The target is the cyclophilin-like domain-containing protein of Ructibacterium gallinarum.

Target sequence: MKETNDSDNIVKITVNGHTFTAVLYDNDTAKAFKAMLPMTITMNELNRNEKYYYFDSSFPTDSTRPGTMKEGDLMLYGSSCLVLFYETFQSSYNYTKIGYIDDTAGLKNALGSGNVTVTYE

Starting binder sequence: SSFIENLRKIARLAFEIQFAENKVAQLEEQIAESDDEEEIEELLENIQEILAQIEKLEEEIEEIESQ

Computed backbone of the complex, before any changes:
Amino acid sequence: MKETNDSDNIVKITVNGHTFTAVLYDNDTAKAFKAMLPMTITMNELNRNEKYYYFDSSFPTDSTRPGTMKEGDLMLYGSSCLVLFYETFQSSYNYTKIGYIDDTAGLKNALGSGNVTVTYE
Amino acid sequence: SSFIENLRKIARLAFEIQFAENKVAQLEEQIAESDDEEEIEELLENIQEILAQIEKLEEEIEEIESQ
């Protein structure tokens, strides 16, 4: 057994030349997400606080209602929509947790106001 | 190939529209519960932007369907 898998719960997020580190939750959804990496996708802007990407396939789900969405939260909406939040705000929506960015300094500026290409690896 | 690709694109666009419509409904609920004029104005601006995004998505579907 190798402990080199310390990064199994770590995802590097690269956008516009900036790099961020996301920590994955220990759940089936996060495992399924990790298994698709590396990937580069164009994420769409919504509501000036989130970017989203619709997958053609479904993930395992375990929806909960966080109440407060935090900058850097990485979530699944429904069974197929990856959402990366770059603002902190109140929401009544249910999401399945995937992970969160530990240090969000510069995240909003790196993501910008429109659609954006993001690499997850 | 191009027919099946178009059906998948329409399905994705329809999901994106529904997702955005659900956000508008959530923001409308927040407006109804707020007595903060600045918060309400910000929510209304966000709703306007989302509605514009929905219109673009609907136009994309119509363009595909017209082919």

All structures and outcomes here are computed predictions, untested by experiment.

Does K23R in the binder leave binding unchanged?

Prediction: No, binding goes down relative to the starting design, which remains the reference, the best design so far. K23, on the first helix, forms a salt bridge with target E50 and packs against target L46 and Y93. Arginine keeps the charge, but the mutant cannot be placed reliably, leaving the loss unexplained.

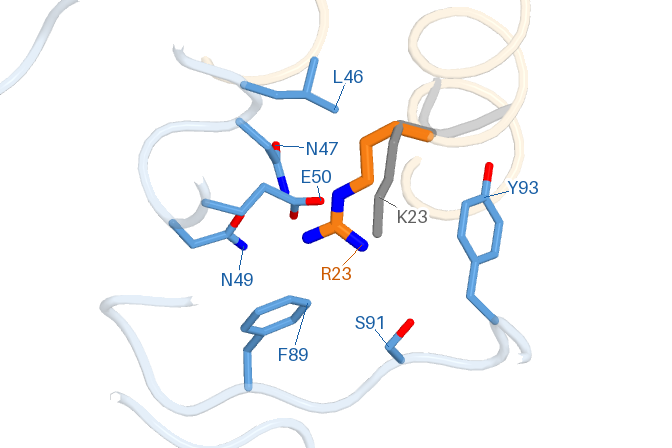
K23R overlaid on the reference pose near target L46, E50 and Y93, with the old side chain gray, the new one orange and target residues blue. Each close-up shows one of several predicted models, with close polar atoms joined by dashes; a bond that most other predictions lack is treated as absent in the text.

Is E45D+E49H+I50A worth making in the binder?

Prediction: Probably not; binding is expected to fall. On the second helix, E45 grazes target R48, E49 pairs with its charge, and I50 rests on target L46 and N47. The mutant's pose is uncertain, but losing charge and nonpolar bulk together may be costly.

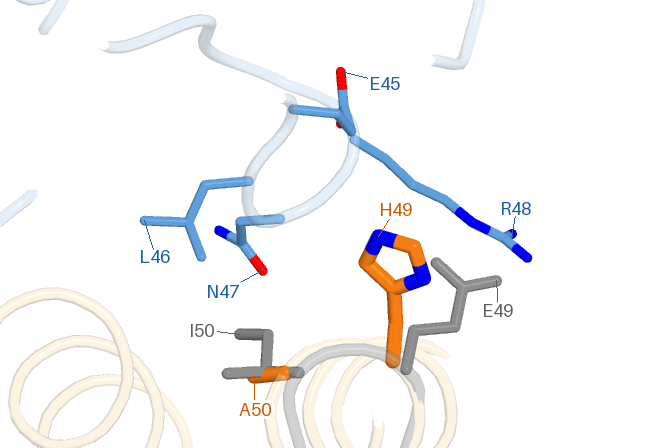
I50A and E49H overlaid on the reference pose beside target L46, N47 and R48.

Is binding impaired by F15H+N22D+N46A?

Prediction: Yes, it is impaired. Binder F15 packs against target Y54 and C81, N22 hydrogen-bonds to target Y77, and N46 brushes the target's N47–R48 loop. Histidine may be too polar to replace F15, although no dependable pose emerges and the substitutions cannot be separated.

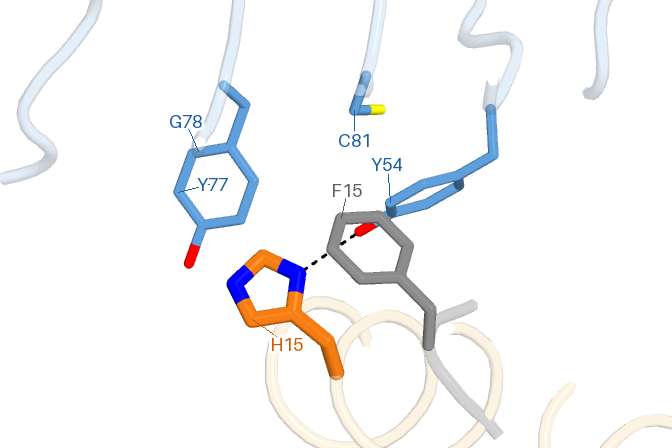
F15H among target Y54, Y77 and C81.

Would Q26E disrupt binding to the target?

Prediction: No, it enhances binding, and this mutant becomes the reference. Binder E26 keeps the glutamine's hydrogen bond to target S91 and its packing against target Y93, and now also packs against S91. A carboxylate of the same reach plausibly accepts the serine's hydrogen bond better.

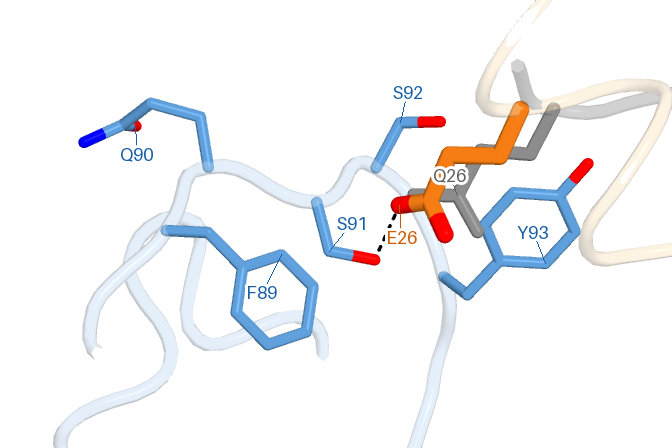
Q26E beside target S91, S92 and Y93.

Does R12Y+N22M+K23P leave binding unchanged?

Prediction: No, binding drops sharply, with no trustworthy pose. Binder R12 lay against target Y54. Methionine cannot reproduce N22's hydrogen bond to target Y77, while proline removes K23's salt bridge to target E50 and may distort the helix.

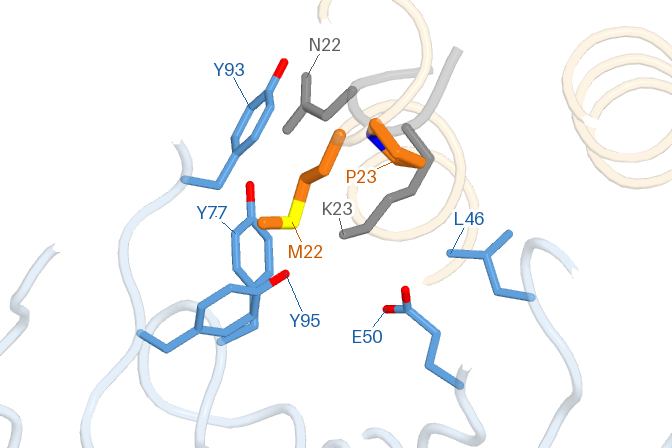
K23P and N22M overlaid on the reference pose near target E50, Y77 and Y93.

Is E16L+K23Y+I50F worth making?

Prediction: Probably not; a large loss of binding is expected. The binder gives up the side chains that hydrogen-bond to target Y52 (E16) and pair with target E50 (K23). The new rings may also crowd target L46, which K23 and I50 both touched, but the pose is too uncertain to tell.

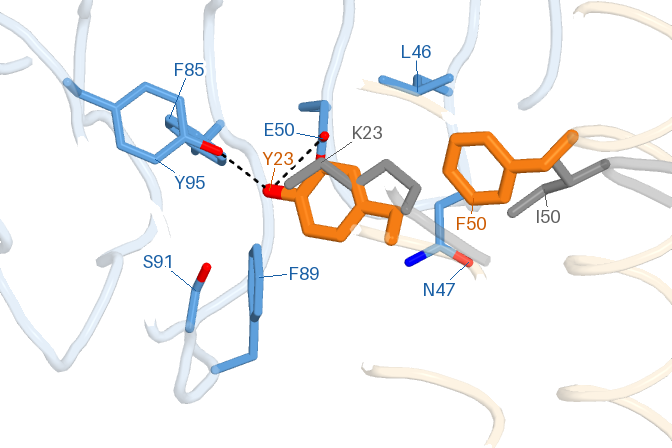
K23Y and I50F near target L46, N47 and E50.

Is binding impaired by R12Y+E16L+F19L?

Prediction: Yes, severely. Binder F19 sits among target L46, Y52 and Y77, a space leucine may fill poorly. The substitutions also replace R12 against target Y54 and remove E16's hydrogen-bonding group. Without a reliable pose, none can be singled out.

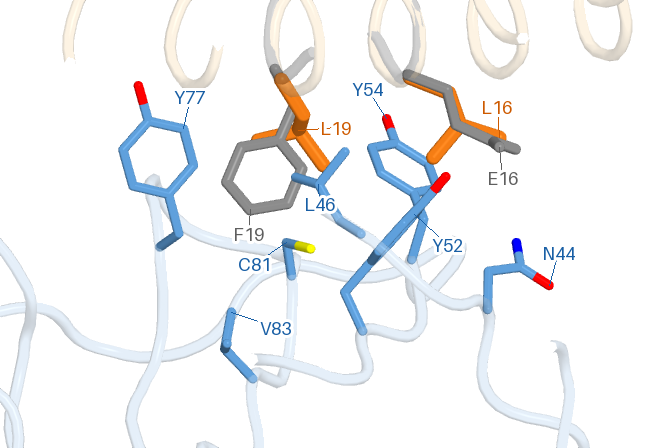
F19L and E16L overlaid on the reference pose near target L46, Y52 and Y77.

Would E49L disrupt binding?

Prediction: No, it enhances binding, and the mutant becomes the reference. Binder L49 trades a salt bridge with target R48 for packing against that residue. Elsewhere, binder F19 gains contact with target Y93, and E26 hydrogen-bonds to target S92. Arginine's nonpolar stem can evidently accommodate leucine, though the gain may partly arise from these distant adjustments.

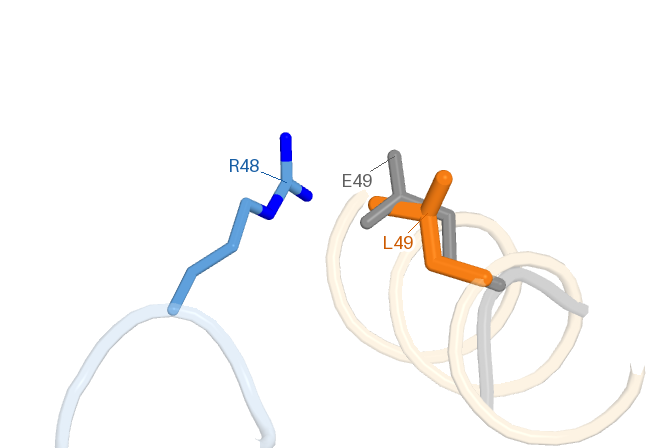
E49L beside target R48.

Does N22D+K23R+L27V leave binding unchanged?

Prediction: No, binding goes up, and all three substitutions enter the reference. Binder R23 keeps the salt bridge to target E50, packs against target F89 and hydrogen-bonds to target Y95. D22 retains the hydrogen bond to target Y77, and V27, like leucine, only grazes target N47. Since K23R alone lost ground in the starting design, its value seems to depend on the surrounding sequence.

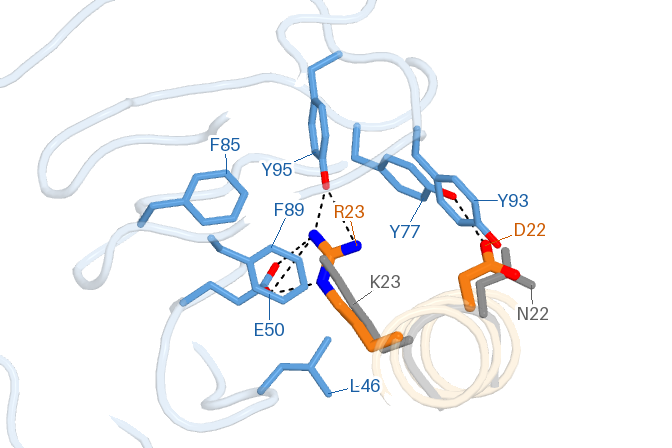
K23R and N22D near target E50, Y77, F89 and Y95.

Is F15R worth making?

Prediction: Probably not; binding is expected to fall steeply. Binder F15 packs against target Y54, Y77 and C81. Arginine stays on Y54 and adds a backbone hydrogen bond there, but loses Y77 and C81. This largely nonpolar patch appears to need the phenyl ring's broad contact.

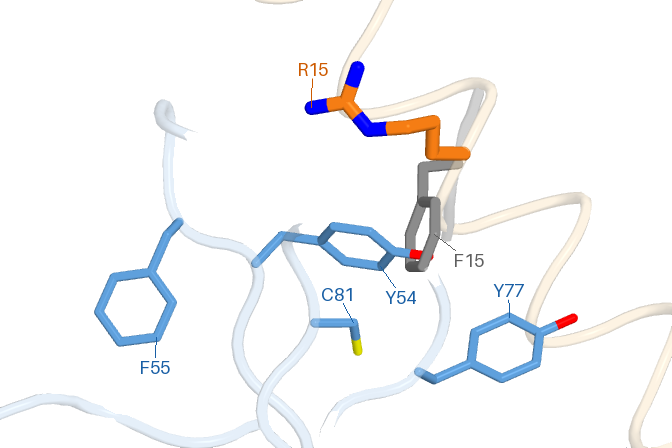
F15R near target Y54, Y77 and C81.

Is binding impaired by R12K+F15R+F19Y?

Prediction: Yes, greatly. Binder K12 hydrogen-bonds to the backbone of target Y54, and Y19 adds hydrogen bonds to target E50 and Y95. However, R15 again loses target Y77 and C81. F15R was harmful alone, so it is the likeliest cause and could mask a useful substitution.

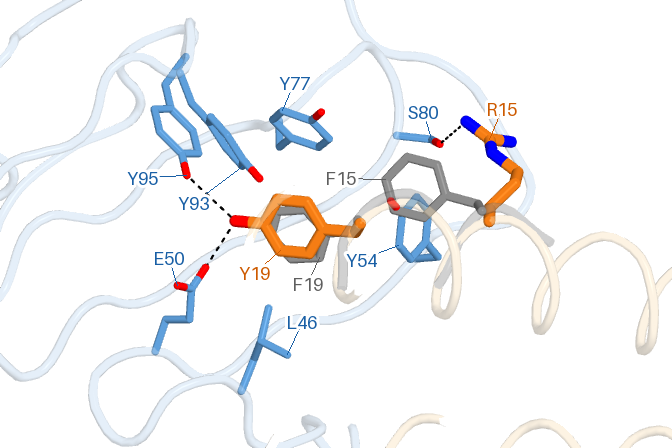
F19Y and F15R near target E50, Y54, Y77 and Y95.

Would F19Y+E21K+L49E disrupt binding?

Prediction: No, it enhances binding, and this mutant becomes the reference. Binder Y19 keeps the packing against target L46 and Y77, loses that against Y52, and hydrogen-bonds to target E50 and Y95. Its hydroxyl plausibly suits this polar edge of a hydrophobic site. E49 restores the salt bridge to target R48, K21 makes no lasting target contact, and D22 loses its bond to target Y77. No substitution can take sole credit.

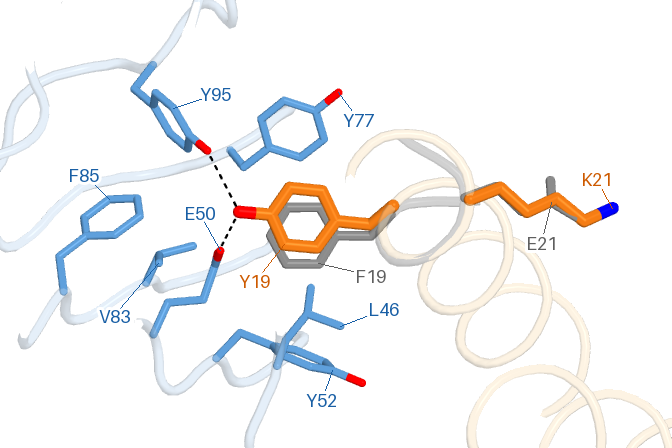
F19Y and E21K, shown with target L46, E50, Y77 and Y95.

Does A20M leave binding unchanged?

Prediction: No, binding goes down substantially. Binder A20 only skims target L46, whereas methionine packs against target L46 and Y52. Meanwhile, binder Q53 loses its hydrogen bond to Y52. The extra bulk may disturb an already close fit.

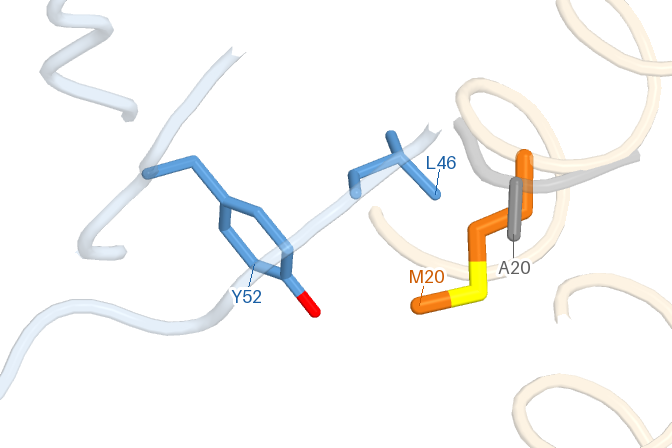
A20M beside target L46 and Y52.

Is E26N worth making?

Prediction: Probably not; a large fall in binding is expected. Binder E26 hydrogen-bonds to target S91 and the backbone of target S92. Asparagine loses both bonds and rests on target F89 instead. Glutamine also reached S91, which suggests that length matters here as well as charge.

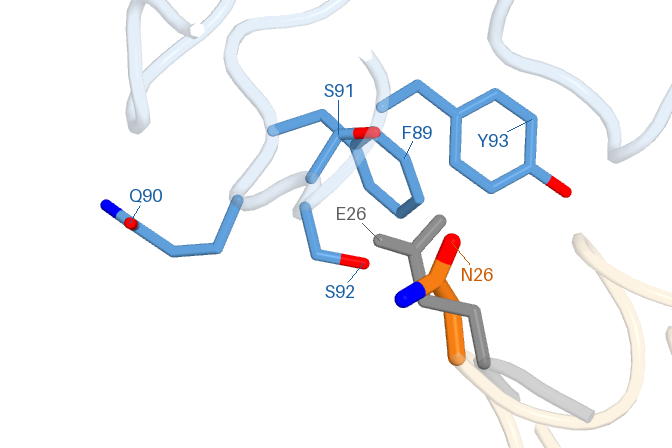
E26N near target F89, S91 and S92.

Is binding impaired by F15R+E16M+E28S?

Prediction: Yes, heavily. Binder R15 reaches the backbone of target F55 but again abandons target Y77 and C81. M16 spreads across target N44, Y52 and Y54, keeping a hydrogen bond to Y52 only through the backbone. Position 28 stays clear of the target. These new contacts apparently cannot compensate for losing F15.

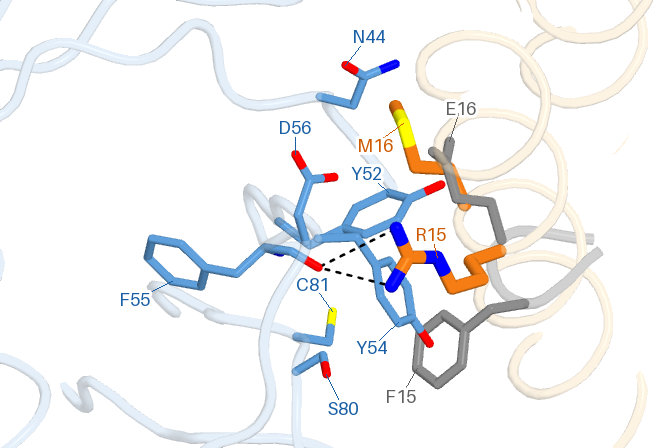
F15R and E16M near target N44, Y52, Y54 and C81.

Would A11L+Y19I+E45Y disrupt binding?

Prediction: Yes, binding is badly disrupted, and no reliable pose is found. Binder A11 had no steady target contact. Isoleucine lacks the ring and hydroxyl with which Y19 engaged target L46, Y77, E50 and Y95, while E45Y removes a salt bridge to target R48. Either loss could contribute.

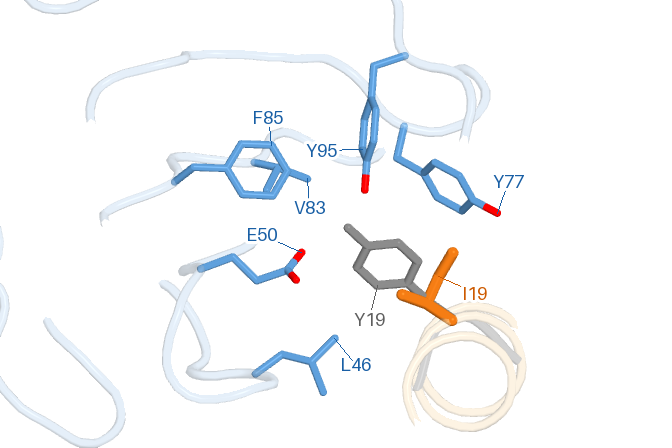
Y19I overlaid on the reference pose near target L46, E50, Y77 and Y95.

The best design overall carries F19Y+E21K+N22D+K23R+Q26E+L27V. It is predicted to bind far better than the starting design, with a confidently modelled interface.

Final binder sequence: SSFIENLRKIARLAFEIQYAKDRVAEVEEQIAESDDEEEIEELLENIQEILAQIEKLEEEIEEIESQ

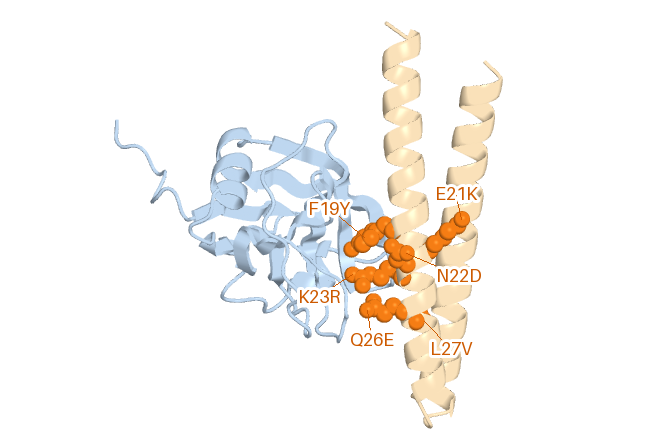
The final complex, with the target pale blue, the binder pale orange and side chains that differ from the start shown as orange spheres.

The predictions favor a first helix with phenylalanine at 15 against target Y54, Y77 and C81, and an aromatic at 19 against target L46 and Y77, with tyrosine also reaching E50 and Y95. They favor a small residue at binder position 20 and glutamate at 26 for target S91 and S92. Less firmly, they support a positive charge at 23 for target E50, with arginine succeeding only alongside other substitutions. Binder R12, E16 and D22 complete this face against target Y54, Y52 and Y93, respectively, though their individual contributions are untested.

On the second helix, the favored design places E45 and E49 at target R48, although leucine also serves at 49. Binder N46 meets target N47, I50 packs against target L46, and Q53 hydrogen-bonds to target Y52.

The clearest things to avoid are arginine at binder position 15, methionine's bulk at 20 and the shorter asparagine at 26. Aliphatic residues at 19 and proline or tyrosine at 23 also look unfavorable, though they appear only in combinations.